# An antibody Fv and a biotin carboxyl carrier protein

Our target is the biotin carboxyl carrier protein subunit of acetyl-CoA carboxylase, from Bacteroidota.

Target sequence: MDQLIKAMGYADKKIQAFKELKAPMPGLILEIQVSEGQDIEEGDTLLILEAMKMENVIKAPGSGKVKRILLEKGAKVDKNEVIIEMA

Starting Fv, numbered sequentially along each chain: VH: EVQLVESGGGLVQPGGSLRLSCAASGFTLSKYYMHWVRQAPGKGLEWVAKIDRGGTKTYYADSVKGRFTISADTSKNTAYLQMNSLRAEDTAVYYCSRYDPRTIPVGLDYWGQGTLVTVSS VL: DIQMTQSPSSLSASVGDRVTITCRASQDIDDDLAWYQQKPGKAPKLLIYSADNLASGVPSRFSGSRSGTDFTLTISSLQPEDFATYYCQQDNAGPPWTFGQGTKVEIK

Co-folded model of the target and the binder:
């Protein structure tokens, strides 16, 4: 499954810089580990989200530069809510 | 009615300190990013500092890094700029302003009337 | 750092003239540019955001446009109340969020 997902989506992710980081689930932002203007590579940790009393490490799906951080530590988020905008 | 009122400016000697306040009314300060922008007499606008909502991230112009600290007190609906180690080139009118990154891409839609800081020996 | 170069530094024009002010970015900033008007002794006022969107309450004679890294503020028919200094500001990724040097518009 992991290799199939990589084959089907991997080329698109590697070629396209991601434009937005959306919350993958409802939760509470515990920490934002990046700053506006920071250069990001795929796999870099962007934030920690508490969901169902578990900490979820949210990693960059691609490369880019952080343009805006739209939500902060302590914010409650819904699924698909934009947290970080990329340049 | 949205209003921002700066205060705390004045005359100070080089090496001195001042704390500016930006009292907000008509909106909840913690829902907005807050900026300080300064303007030396007869000169243009210079961005100084930014604080995100909730106060967890702060950003500074290189000219003030290590000397100025932006902060906010949500219980008083007020933002602050602590200015230490002041220099003659910090002489300016200091404005505070707001923006909401979620509704308007960076646009400083409301500004205070400014407070004058004069640094003179 | 992104440099914003405004031109001209000043201009003088008559009521009813079309006025154009240009701001050039030193690198690609997408549409991340705002225009501000500042009258003497007053705080700046937002006119245009995201290169070409008119802010609320701003007269329709003001407009913004972009061509690559060149941004333009146009006043289609200059009015006496448009005497002011105009600034662009970029807000592309990361500090500093720099302003242009300003353009002073004088009414004949």

The structures here are computed rather than measured, so take every effect on binding as a prediction.

## Contacts from CDR-H2 and CDR-L3

If heavy-chain Y59H is introduced, the predicted verdict for binding is impairment. In the starting design, our reference, this CDR-H2 tyrosine rests against the target's E36 and hydrogen-bonds to its backbone. The shorter histidine may be unable to do the same, but the variant cannot be placed reliably on the target, so its contacts are uncertain.

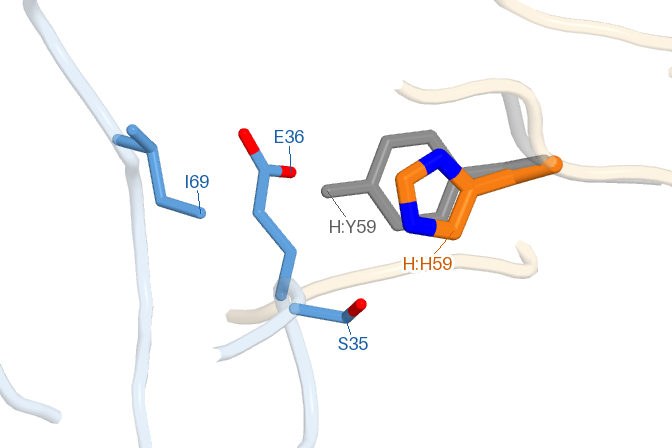
Heavy-chain Y59H, laid onto the earlier design's pose, with the old side chain in gray, the new one in orange and target S35, E36 and I69 in blue. The close-ups each come from a single predicted structure, whose polar contacts are dashed; the text follows the consensus of the predictions, so the two can differ.

The computed binding verdict for light-chain N92Y: greatly improved. The asparagine in CDR-L3 has no lasting contact, whereas tyrosine lies against the target's K67 and A87. An aromatic ring suits the hydrocarbon part of a lysine and a small alanine, which probably explains the gain.

Other contacts shift too. Light-chain D30 forms a salt bridge with target K67, and heavy-chain Y33 settles against target E72. Light-chain D91 loses its salt bridge to target R68 and now sits near target E36. We carry N92Y forward in the new reference.

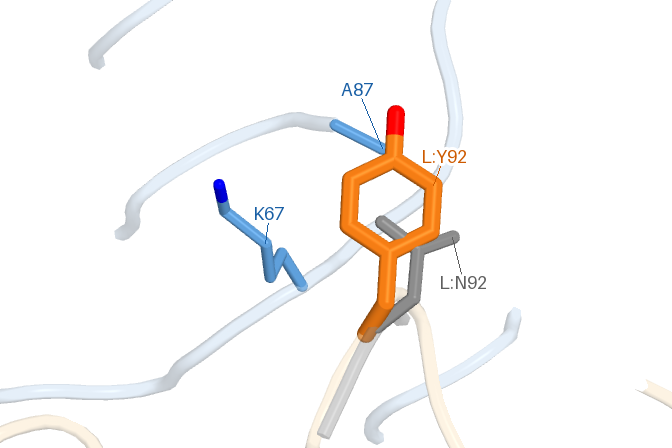
Light-chain N92Y with target K67 and A87.

For the light-chain D91G variant, we'd expect stronger binding than the reference's. This CDR-L3 aspartate makes a backbone hydrogen bond with the target's R68, but it also puts negative charge beside the target's acidic E36. Glycine only grazes R68, and light-chain A93 gains contact with target K67. Relieving the repulsion seems to be worth more than the lost bond. D91G joins the reference.

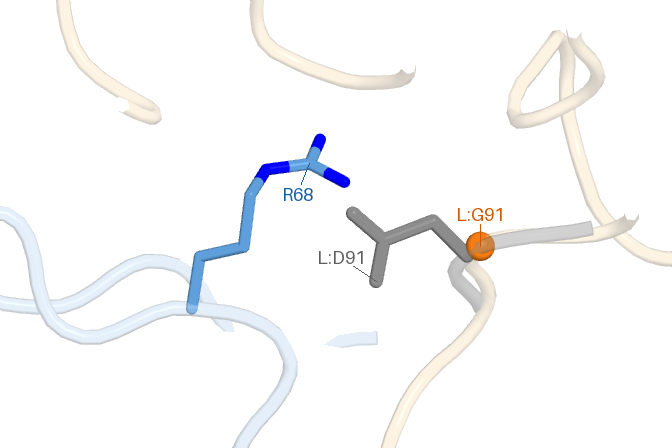
Light-chain D91G with target R68.

Heavy-chain Y59S is expected to weaken binding. In the current reference, the tyrosine lies across the target's S35 and E36 and bonds to the E36 backbone. Serine also has a hydroxyl, but is presumably too short, and it holds no stable contact. Heavy-chain Y33 shifts from target E72 to E36, among other rearrangements that evidently fail to compensate. We keep the tyrosine.

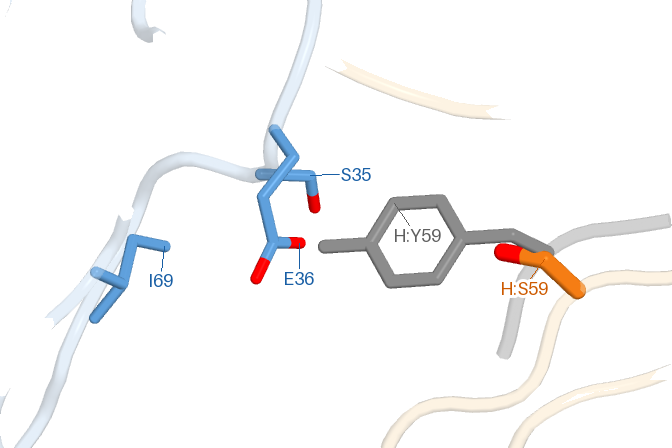
Heavy-chain Y59S with target S35, E36 and I69.

## Around the target's E72

With heavy-chain R53H, the predicted verdict is essentially no change. This CDR-H2 arginine lies against the target's E72, forms a salt bridge with it and hydrogen-bonds to the backbone of target L70. Histidine gives up those polar links and nestles against target L71 and E72. Perhaps that packing offsets the loss, since exposed salt bridges often contribute little. The reference keeps its arginine.

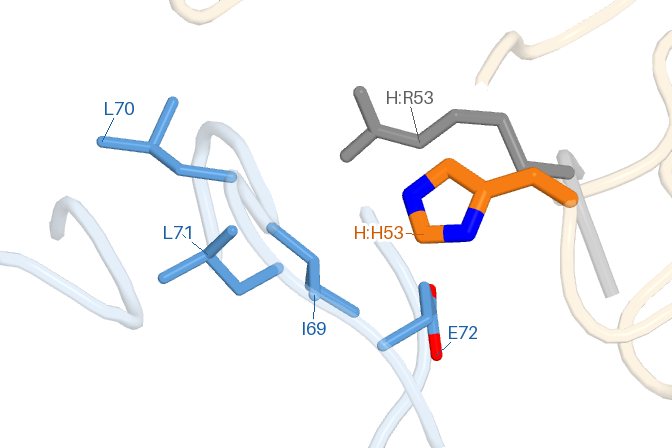
Heavy-chain R53H with target I69, L70, L71 and E72.

For heavy-chain D52E next door, the modelled binding verdict reads: worsened. The aspartate sits close to a like charge, the target's E72, while glutamate hardly meets that residue. That might sound helpful, but the longer side chain is still acidic, and heavy-chain Y33 stops packing against E72. Heavy-chain K57 gains contact with target I69, so the contacts give no clear explanation. D52 stays.

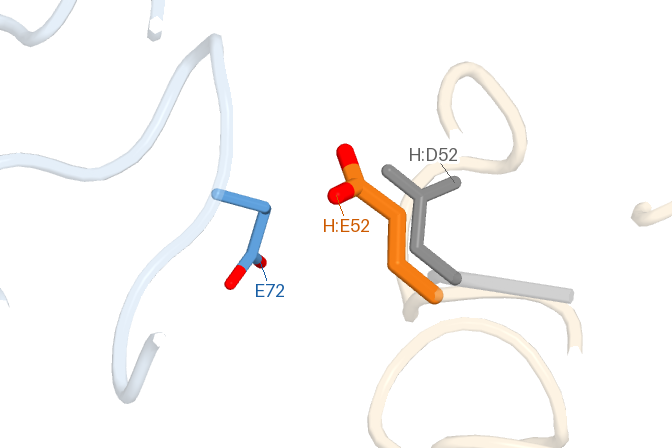
Heavy-chain D52E with target E72.

For the heavy-chain Y33K variant, we'd expect binding to be stronger than the reference's. The CDR-H1 tyrosine leans on the target's E72 and hydrogen-bonds to both that residue and the backbone of target I69. Lysine preserves the backbone bond and forms salt bridges with target E36 and E72. A flexible positive side chain between these acids is the likely advantage.

Meanwhile, heavy-chain R53 adds a backbone hydrogen bond with target E72, and heavy-chain K57 stops packing against target I32. Y33K goes into the reference.

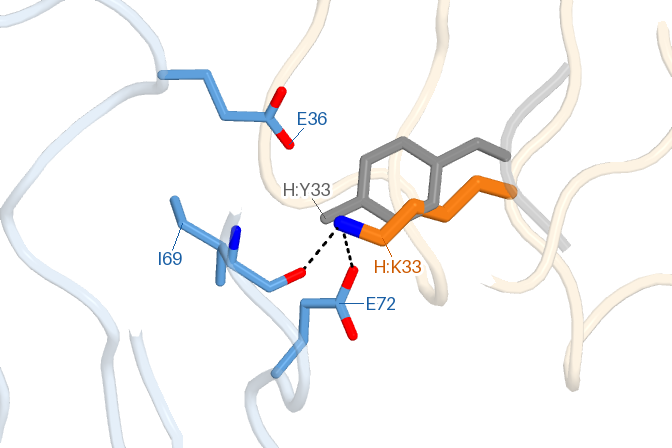
Heavy-chain Y33K with target E36, I69 and E72.

## CDR-H3 and the surface near E36

Heavy-chain Y99F is expected to weaken binding. This CDR-H3 tyrosine just brushes the target's R68, and phenylalanine has no persistent contact. The missing hydroxyl might help organize the binder's loops, but so faint a contact cannot explain the result. We retain Y99.

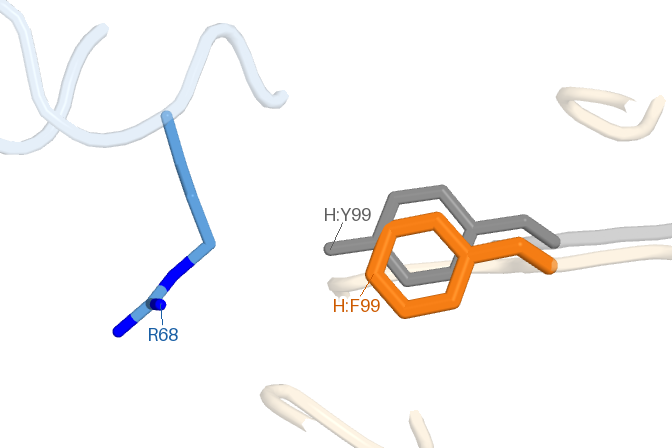
Heavy-chain Y99F with target R68.

If we introduce heavy-chain I104R, the predicted verdict is impairment. Neither side chain at this CDR-H3 position engages the target consistently, so the new charge finds no partner there. The backbone hydrogen bond between heavy-chain R53 and target E72 disappears, which hints at an indirect effect on the pose. The isoleucine remains.

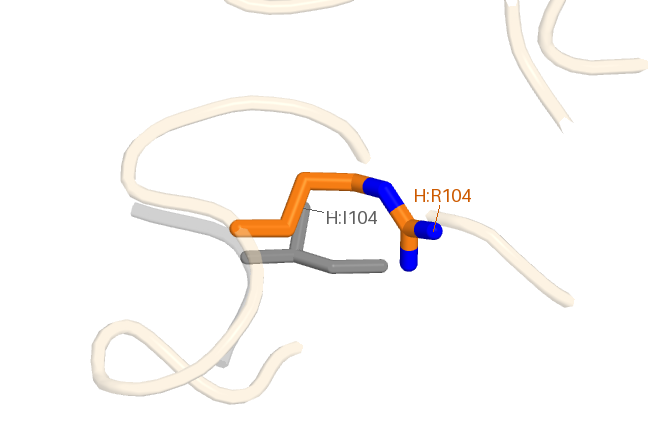
Heavy-chain I104R, with no target residue near enough to be drawn.

The computed binding verdict for heavy-chain Y59L: much worse. Leucine offers hydrophobic bulk, yet it reproduces neither the tyrosine's packing on target S35 and E36 nor its bond to the E36 backbone. Heavy-chain K33 also loses its salt bridge to target E36, and heavy-chain R53 its backbone bond with target E72. The tyrosine may therefore help hold other contacts in place, and we keep it.

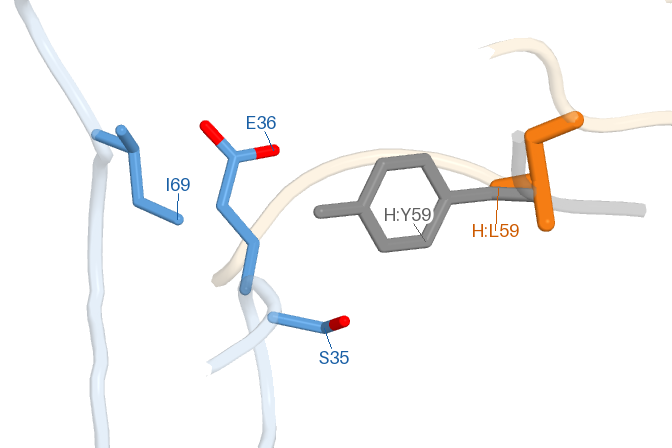
Heavy-chain Y59L with target S35, E36 and I69.

## CDR-L1 and the basic strand

For the light-chain D32E variant, we'd expect weaker binding than the reference's. The CDR-L1 aspartate forms salt bridges with the target's K67 and R68. Glutamate keeps both and even packs against K67, but look at the neighbors: light-chain D30 loses its salt bridge to that lysine, and light-chain A93 no longer rests on it. The backbone bond between heavy-chain R53 and target E72 goes too. The extra length seems to disturb a shared arrangement, so D32 stays.

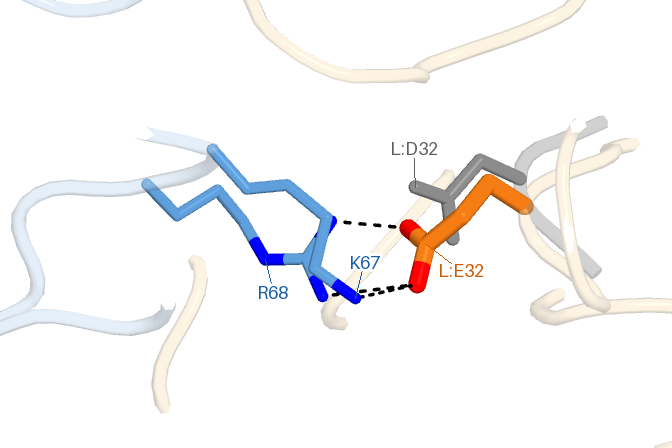
Light-chain D32E with target K67 and R68.

Light-chain D30L is expected to weaken binding. Here the CDR-L1 aspartate pairs with the positive charge of the target's K67. Leucine is similar in shape but uncharged, and it scarcely reaches the lysine. The lost salt bridge is the likely cost, and the reference is unchanged.

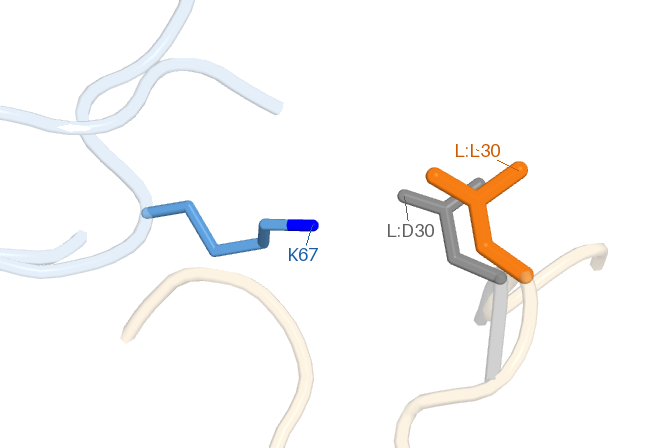
Light-chain D30L with target K67.

If light-chain D30I is introduced, the predicted verdict is again impairment. Isoleucine branches differently from leucine, yet it too replaces the salt bridge with only a glancing touch on target K67. Together, these mutations suggest that the position contributes through charge. We keep the aspartate.

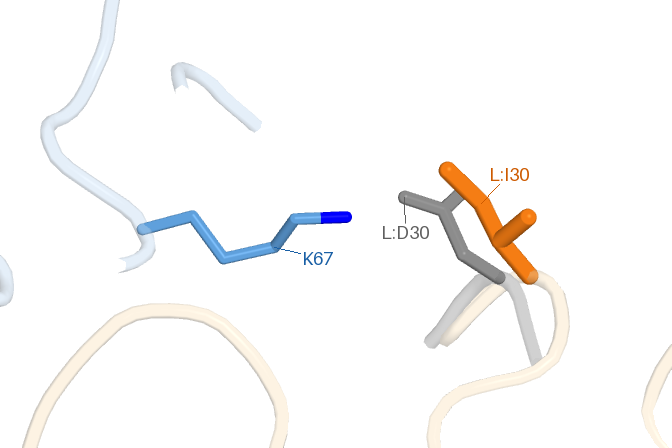
Light-chain D30I with target K67.

## Across CDR-H2, CDR-L3 and CDR-H3

The modelled binding verdict for heavy-chain T56L: steady. This CDR-H2 threonine only skims the target's E72 and K73. Leucine packs against K73, and heavy-chain K57 regains contact with target I32. These additions may be too exposed to solvent to matter much. With no clear benefit, the mutation is left out.

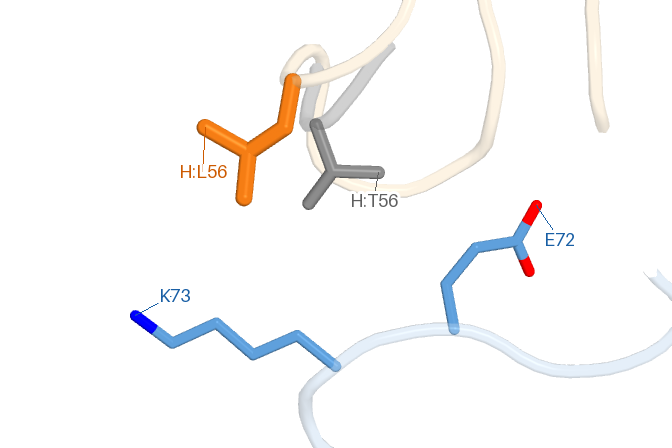
Heavy-chain T56L with target E72 and K73.

For the light-chain A93F variant, we'd expect far weaker binding than the reference's. The CDR-L3 alanine fits against the target's K65 and K67. Phenylalanine keeps K65 but exchanges K67 for target A87, while heavy-chain K57 picks up target I32 and S35. The ring may be too bulky for the close fit beside K67, although the contacts alone don't account for so large a drop. A93 is retained.

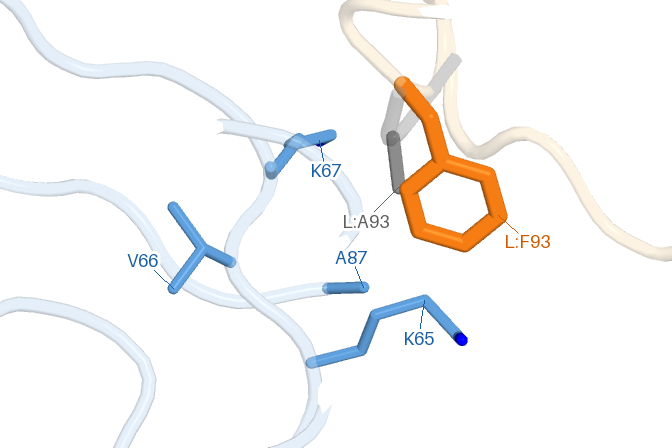
Light-chain A93F with target K65, V66, K67 and A87.

Heavy-chain Y59W is expected to weaken binding sharply. Tryptophan is aromatic and can donate a hydrogen bond, yet it maintains none of the tyrosine's contacts with target S35 and E36. Heavy-chain K57 gains a hydrogen bond to target S35, but heavy-chain R53 loses its backbone bond with target E72, and light-chain A93 leaves target K67.

Histidine, serine, leucine and tryptophan all fall short here, which suggests a need for tyrosine's particular shape and hydroxyl placement. It stays in the reference.

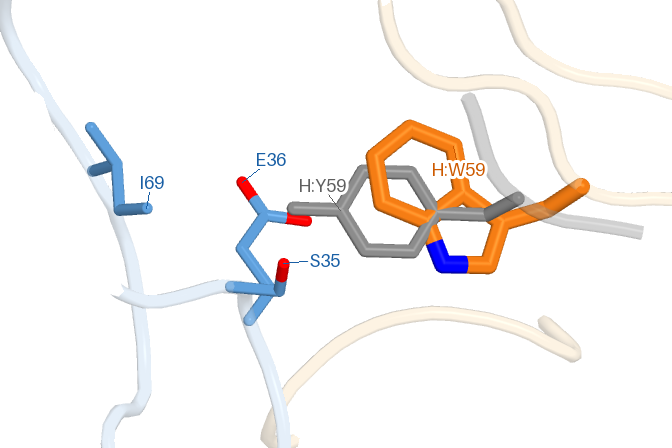
Heavy-chain Y59W with target S35, E36 and I69.

If heavy-chain R102Y is introduced, the predicted verdict is severe impairment. This CDR-H3 arginine lies against the target's L71 and forms a salt bridge with target E81. Tyrosine cannot supply that charge, a plausible reason for the loss, though the variant's pose is too uncertain to tell us what it touches. We keep R102.

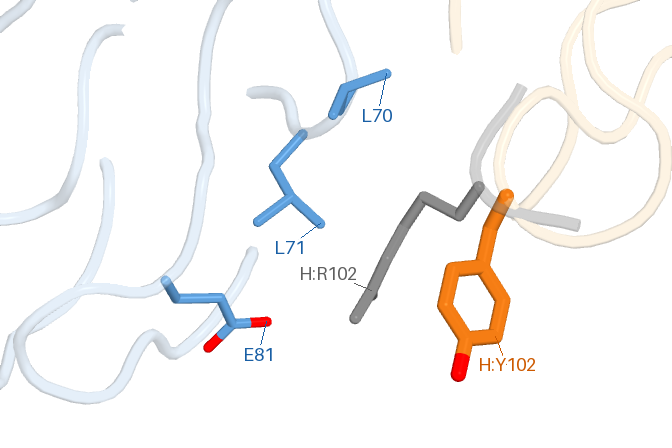
Heavy-chain R102Y, laid onto the earlier design's pose, with target L70, L71 and E81.

## The whole interface

The best design combines light-chain N92Y and D91G with heavy-chain Y33K. It is predicted to bind far better than the starting Fv, and its interface is modelled with confidence.

Final sequence: VH: EVQLVESGGGLVQPGGSLRLSCAASGFTLSKYKMHWVRQAPGKGLEWVAKIDRGGTKTYYADSVKGRFTISADTSKNTAYLQMNSLRAEDTAVYYCSRYDPRTIPVGLDYWGQGTLVTVSS VL: DIQMTQSPSSLSASVGDRVTITCRASQDIDDDLAWYQQKPGKAPKLLIYSADNLASGVPSRFSGSRSGTDFTLTISSLQPEDFATYYCQQGYAGPPWTFGQGTKVEIK

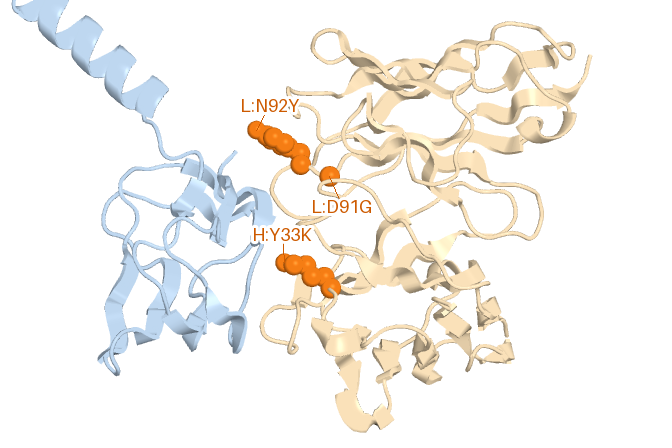
The final complex, with the target in pale blue, the binder in pale orange and the side chains that differ from the start as orange spheres.

So what does this target want? Facing its acidic loops, the predictions favor positive side chains: lysine at heavy-chain 33 between target E36 and E72, and arginine at heavy-chain 102 beside target E81. Heavy-chain K50 also pairs with target E36, though it is untested. At heavy-chain 59 they favor tyrosine, lying over target S35 and E36 and bonding to the backbone.

Along the target's basic strand, they favor aspartates at light-chain 30 and 32, for K67 and the K67–R68 pair respectively. In light-chain CDR-L3 they favor glycine at 91, tyrosine at 92 against target K67 and A87, and a small alanine at 93. Heavy-chain 53 and 56 appear more forgiving, accepting histidine and leucine respectively.

The predictions argue against lengthening the acids at heavy-chain 52 and light-chain 32, making light-chain 30 hydrophobic, or putting a bulky ring at light-chain 93. They also favor leaving heavy-chain Y99 and I104 alone, despite their scant contact. Above all, they favor matching charge and reach to each patch while preserving the neighbors' contacts.